User: My target is an HTH tetR-type domain-containing protein, and my starting design is a 70-residue minibinder.

Target: MSKSALKILDTAEKLFNENSFVGVGVDLIRDESGCSKTTMYTYYKNKNQLVKSVLVARDERFKQSLLGYVGDATGLEAINKILDWHTNWFRQDFFKGCLFVRAVAESNQDDQDIISISKAHKQWIKVLIAENCNIPNGEALSELIYTVIEGLISRFLVDGFDETLAINMKNSINQLFNIHQH

Starting design: DDDDDDNVTYPVDDDDDDGPAFLLFKEVNGYSVYEIDLNDDDDNAKELKSFKTKKAAVKFVKELKAYSKQ

Co-folded model of the target and the binder:
């Protein structure tokens, strides 16, 4: 990927995350990236393709970061690392909820590529959780863990980060995991 | 490995990053030429014509650009 293409991509991701997809136009991306509009259209054709490229790049970075944090852990240890990784994300000033959910919401569900990218992102997370719930009734437990994570993303966006709630949810998940092990 | 080698943006005025332009873009089954206005905040690319070869698409854009500069 060229230096300019990457600069445009990273700038667009930051702006979309901080504001919205609809609210961030090509002029703002040009001004903040320092790249010409001619260059932007050469690499990305239009804003809609730039949005899709941002989502693909964010998904790749998300996967690499989360897998790096989980490392060789399996089972409940991996589940706790997945929870801790999300909690660390929730604390960050740049936390603005799930960009994939926001992209789907803003697309009015008319863009099948955005929907497909976003579904694949969520499916990957579900599979990662499920792989670490290889215990009796683990499939249902993995869906519950995923749903709790999504609920925390939504709640902390609206209410702000709450350390006590994050700890309580992690403890509740650990209790349920221990119950299901038999 | 570098798909942007196939794509080119042709401003009608080479010195103007805010005016009309033609975009030559590699598609799955050929090359498409779009008309865009770089002055628009949210671009609205209008497809003009598609070609099987890059050479044909480049020829078309050069003719359009020459005509548009009149």
């Amino acid at each position: 990927m060229s230096k300019s293409a990457l600069k445009i991509l990273d700038t667009a991701e930051k702006l979309f995350n901080e504001n919205s997809f609809v609210g961030v136009g090509v002029d703002l991306i040009r001004d903040e990236s320092g790249c010409s509009k001619t260059t932007m259209y050469t690499y990305y054709k239009n804003k809609n393709q730039l949005v899709k490229s941002v989502l693909v790049a964010r998904d790749e970075r998300f996967k690499q970061s989360l897998l790096g944090y989980v490392g060789d852990a399996t089972g409940l240890e991996a589940i706790n690392k997945i929870l801790d990784w999300h909690t660390n994300w929730f604390r960050q000033d740049f936390f603005k909820g799930c960009l994939f959910v926001r992209a789907v919401a803003e697309s009015n569900q008319d863009d099948q590529d955005i929907i497909s990218i976003s579904k694949a992102h969520k499916q990957w997370i579900k599979v990662l959780i499920a792989e670490n719930c290889n215990i009796p009734n683990g499939e249902a437990l993995s869906e519950l863990i995923y749903t709790v994570i999504e609920g925390l993303i939504s709640r902390f966006l609206v209410d702000g980060f709450d350390e006590t709630l994050a700890i309580n949810m992690k403890n509740s998940i650990n209790q349920l995991f221990n119950i299901h092990q038999h | 490995d570098d798909d942007d080698d196939d794509n080119v943006t042709y401003p009608v005025d080479d010195d103007d990053d805010d005016g009309p332009a033609f975009l030559l873009f590699k598609e799955v089954n050929g090359y498409s030429v779009y008309e865009i206005d770089l002055n628009d905040d949210d671009d609205n690319a209008k497809e003009l014509k598609s070609f099987k070869t890059k050479k044909a698409a480049v020829k078309f854009v050069k003719e359009l650009k020459a005509y548009s500069k009149q």

How does the design sit on the target?

Expert: Two binder strands lie against target Y41 and K45. Binder I36 rests on the tyrosine, while L23, F25 and Y34 surround the lysine and E27 forms a salt bridge with it. Binder N7, T9, D17 and L38 meet the target helix carrying K37, T38 and T42, and the binder's D41 to D43 loop reaches target V26 and K47. All structures and binding outcomes here are computed predictions, not measurements.

User: Each trial is compared with the best design so far, the reference. Is the interaction likely to be reinforced by binder swaps F25L+D42F?

Expert: No, it is predicted to be undermined. In the reference, F25 lies against target Y44 and K45, and D42 pairs with target K47. The swaps remove a ring at one site and a charge at the other, but the variant has no reliable placement, and this trial cannot separate their effects.

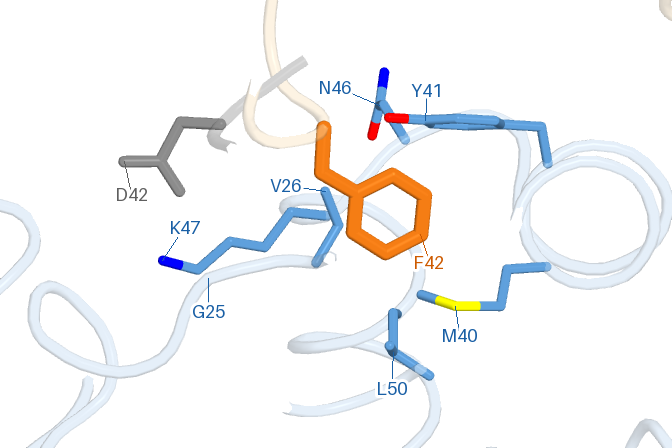
D42F overlaid on the reference pose near target V26, Y41 and K47, with the old side chain gray, the new one orange and target residues blue. Each close-up shows one of several predicted models, with close polar atoms joined by dashes; some don't hold up in repeat predictions, and the text doesn't count them.

User: Judge F25L alone: does binding drop?

Expert: Yes, predicted binding drops. The binder's position is again uncertain. Leucine is still hydrophobic, so the broad, flat face of phenylalanine may be what suits target Y44 and K45.

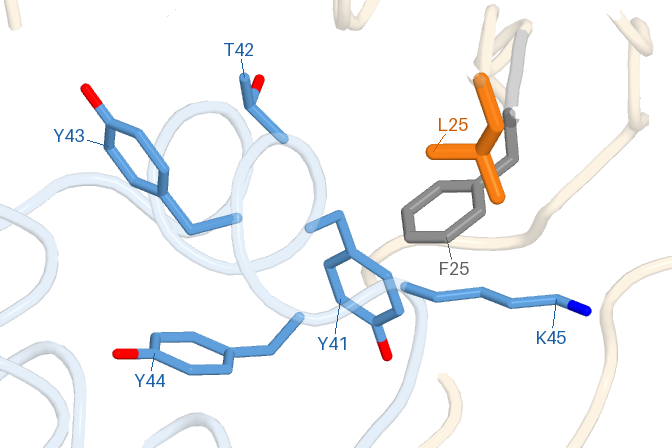
F25L beside target Y41, Y44 and K45.

User: Suppose D4P+D42G were present. Would this become a poorer binder?

Expert: No, it is expected to be about as good, so the reference stays. Binder position 4 loses its contact with target Y43. G42 gives up the salt bridge to target K47 but makes a backbone hydrogen bond to target Y41, while binder D41 picks up K47. The gains may offset the losses.

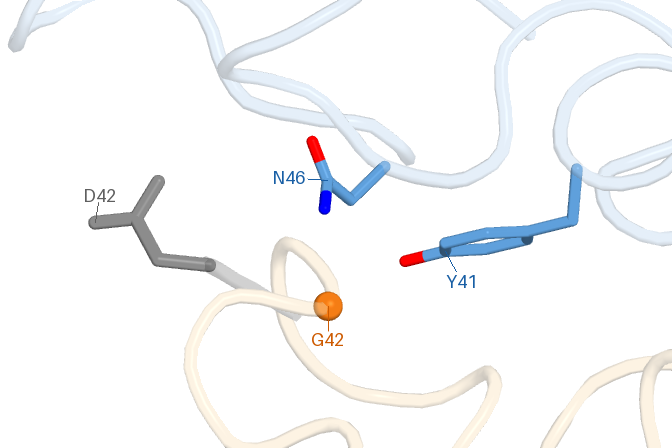
D42G near target Y41 and N46, with the old binder overlaid on the new pose.

User: Is L23V+L38F likely to strengthen the interaction?

Expert: No, it is predicted to weaken it. L23 normally touches target K45, and L38 fits against target K37 and Y41. Valine may fall short, or phenylalanine may crowd the helix, but the variant yields no dependable pose to check either idea.

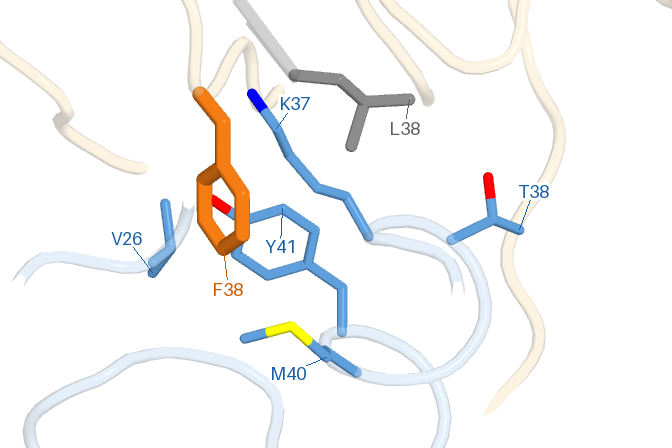
L38F overlaid on the reference pose, with target K37, T38 and Y41.

User: Does binding fall with I36A+L38I?

Expert: Yes, modelled binding falls. Both original residues lean on target Y41. Alanine shortens one and isoleucine moves the branch point of the other, which could loosen the fit around that ring, though the new arrangement is too uncertain to read.

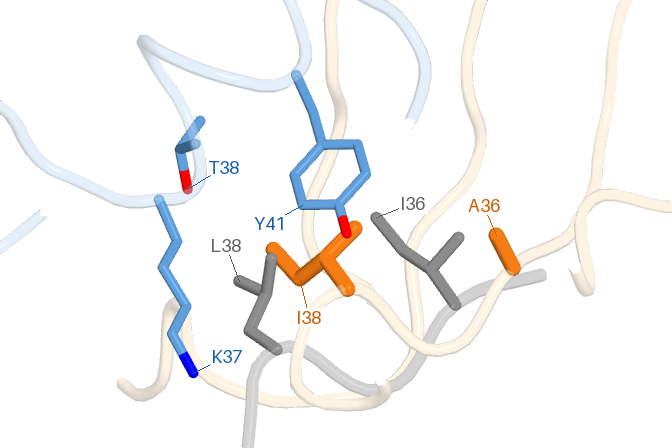
I36A+L38I with target K37, T38 and Y41.

User: Would A45P make it a poorer binder?

Expert: No, a far better one by prediction, and this becomes the reference. A45 has no lasting contact, whereas P45 nestles against target Y41 and N46. Binder L23 also gains target Y41, and binder L38 gains target T38. Proline offers a nonpolar ring and restricts the backbone, so it may both cover the tyrosine and steady the loop.

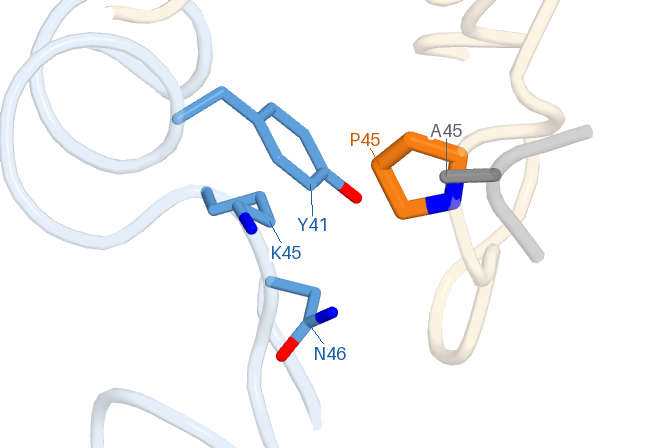
A45P beside target Y41, K45 and N46.

User: Is the interaction likely to be reinforced by D18Y?

Expert: Yes, it is predicted to be reinforced, and D18Y is carried forward. D18 forms a salt bridge with target K37, while Y18 only grazes target R30. Nearby, however, binder D16 now meets target S36 and forms backbone-to-backbone hydrogen bonds with target K37 and T38. The benefit plausibly comes from how the loop settles, more than from the ring's own contact.

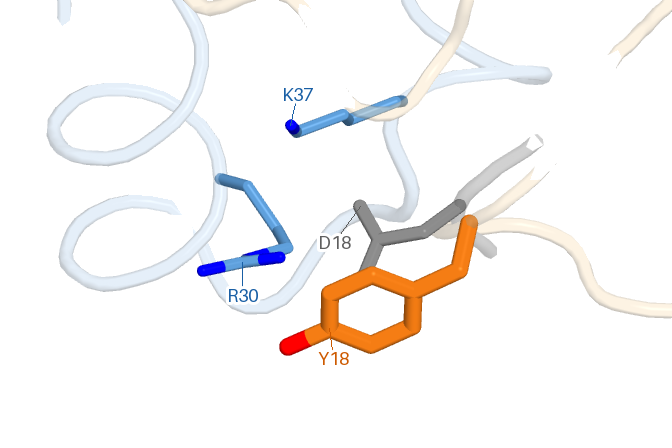
D18Y with target R30 and K37.

User: Judge I36A on this reference: does binding drop?

Expert: Yes, computed binding drops steeply. Alanine no longer reaches target Y41. Binder N7 also lets go of target T42, and binder L38 of target T38. New polar links, from binder D17 to target R30 and binder Y34 to target K45, apparently cannot compensate. Isoleucine's bulk seems to help seat the wider interface.

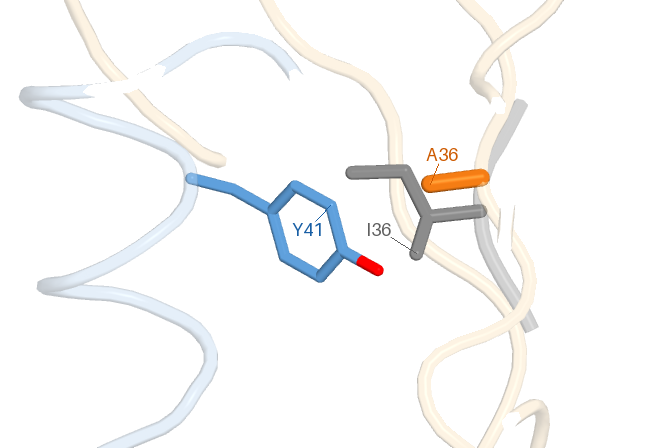
I36A facing target Y41.

User: Suppose D41N were present. Would binding be poorer?

Expert: No, it is expected to be much the same, and the swap is not kept. Asparagine preserves the packing on target G25 and D27 and the hydrogen bonds to the V26 and D27 backbone. It also removes a negative charge beside target D27, so that repulsion seems to cost little.

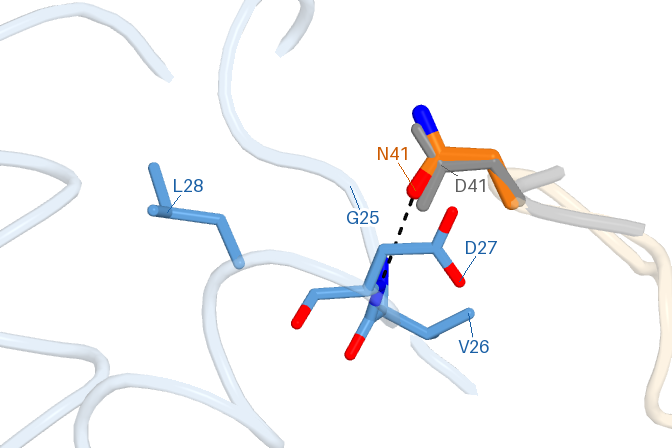
D41N alongside target G25, V26 and D27.

User: Is V28P likely to reinforce the interaction?

Expert: No, the prediction leaves it about as is, and the reference stands. Neither valine nor proline keeps contact with the target from this binder loop, so a loop proline is no general remedy.

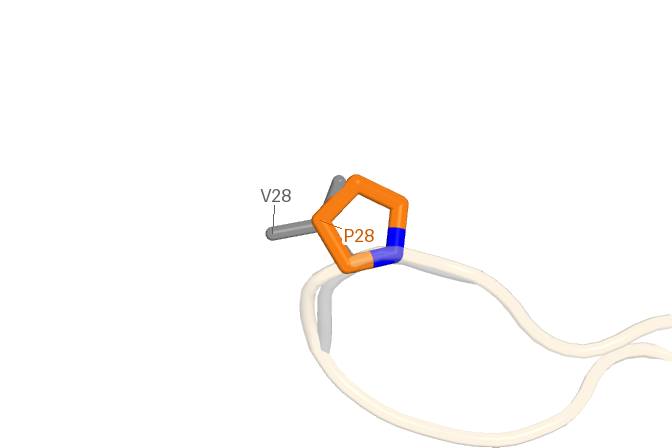
V28P, with no target residue near enough to draw.

User: Does binding decline with N39D?

Expert: No, predicted binding holds steady, and N39 stays. Both side chains merely brush target K37. An acid could pair with that lysine, but no salt bridge appears.

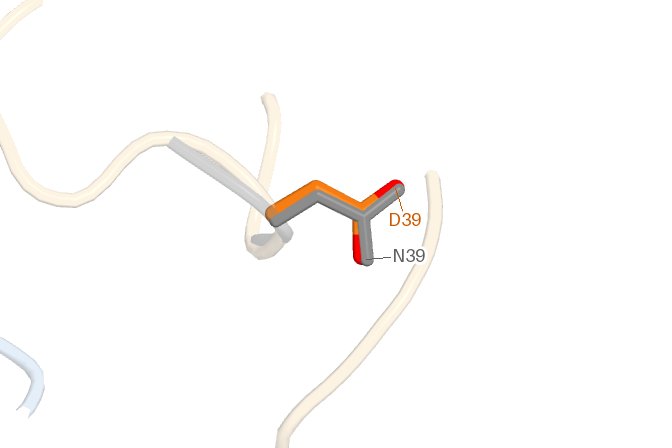
N39D, with no target residue within drawing range.

User: With D16H, would this become a poorer binder?

Expert: No, it is modelled as about equally good, so D16 remains. Histidine keeps the backbone hydrogen bonds to target K37 and T38. Contact with target S36 goes, while binder D17 gains a salt bridge to target R30. A residue working mainly through its backbone can probably tolerate a different side chain.

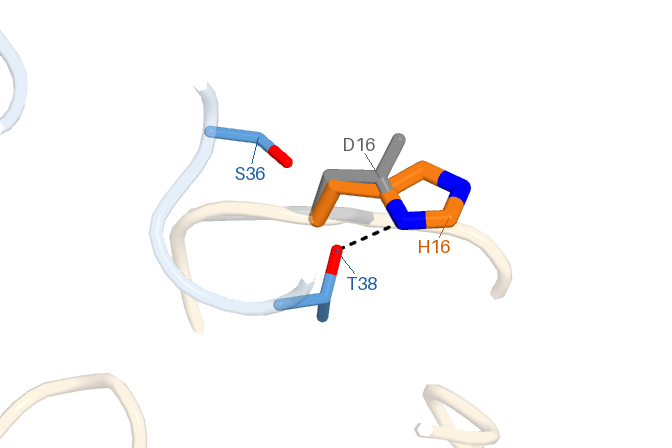
D16H next to target S36 and T38.

User: Is the interaction likely to be strengthened by D42S+D43G?

Expert: Yes, it is predicted to be strengthened, and both swaps join the reference. By now D42 has no steady partner, and S42 only skims target K47. D43 touches target V26, Y41, N46 and K47, whereas G43 simply makes a backbone-to-backbone hydrogen bond with K47. Glycine's flexibility may ease that bond, or the loop may benefit from less negative charge, but neither swap can be credited alone.

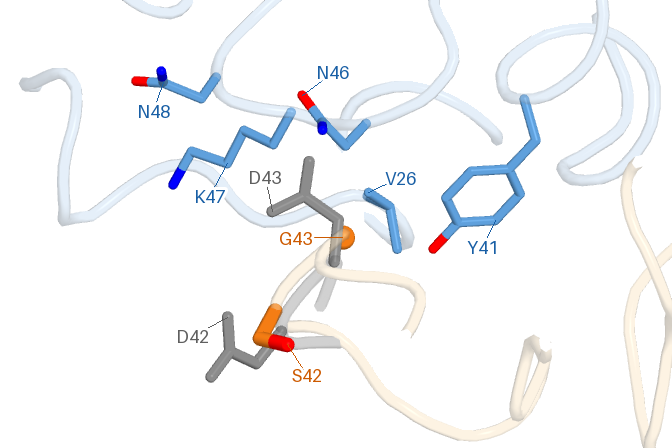
D42S+D43G near target V26, Y41, N46 and K47.

User: Judge the L38E variant: does binding drop?

Expert: Yes, predicted binding drops sharply. Glutamate keeps the backbone hydrogen bond to target K37 and adds a salt bridge to target R30, but loses leucine's packing against target K37, T38 and Y41. Binder N7 and T9 also lose some of their hold on that helix. Nonpolar coverage appears to be worth more here than a new charge pair.

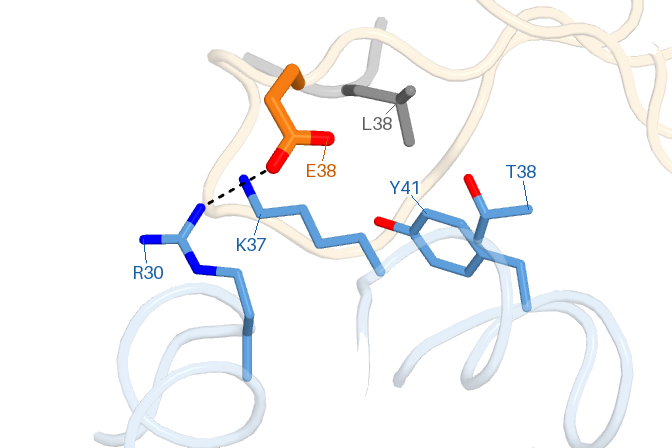
L38E among target R30, K37, T38 and Y41.

User: Suppose N44Q were present. Would this become a poorer binder?

Expert: Yes, a far poorer one by prediction. N44 makes only faint contact with target Y41 and N46, and the variant cannot be placed with confidence, so the contacts do not explain the loss. Asparagine adopts certain turn shapes more readily than glutamine, which might matter between binder G43 and P45.

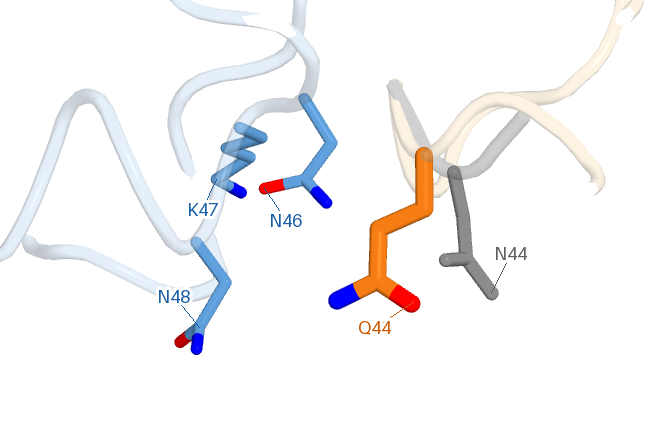
N44Q overlaid on the reference pose, near target N46, K47 and N48.

User: Which design comes out best overall?

Expert: The one carrying D18Y+D42S+D43G+A45P. It is predicted to bind far better than the start, with a confidently modelled interface.

Final design: DDDDDDNVTYPVDDDDDYGPAFLLFKEVNGYSVYEIDLNDDSGNPKELKSFKTKKAAVKFVKELKAYSKQ

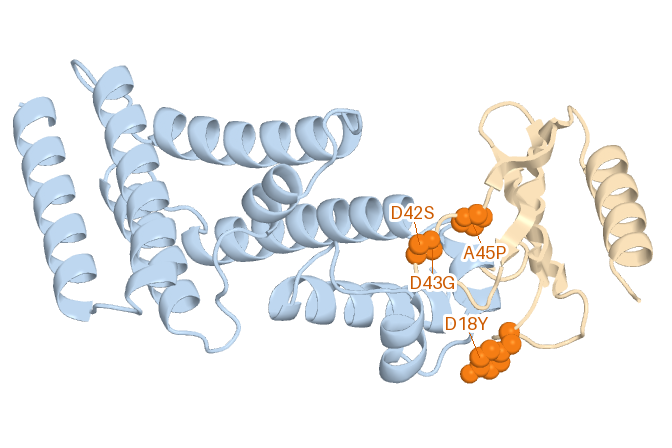
The whole final complex, with the target pale blue, the binder pale orange and side chains that differ from the start as orange spheres.

User: What does this target want from a binder?

Expert: The predictions favor nonpolar packing around target Y41, supplied by binder L23, I36, L38 and P45. At target K45, they favor an aromatic side chain at binder position 25, accompanied by Y34 and the acidic E27.

They also favor loops that hydrogen-bond to the target's backbone: binder position 16 to target K37 and T38, position 41 to target V26, and position 43 to target K47. Binder positions 16 and 41 each tolerate the alternative tried, while tyrosine at 18 and the serine-glycine pair at 42 and 43 do better than the original aspartates. The small, polar binder residues N7 and T9 hold target T42.

On the binder, the predictions argue against shrinking F25 or I36, trading the packing of L38 for a charge, or lengthening N44, even though it scarcely meets the target.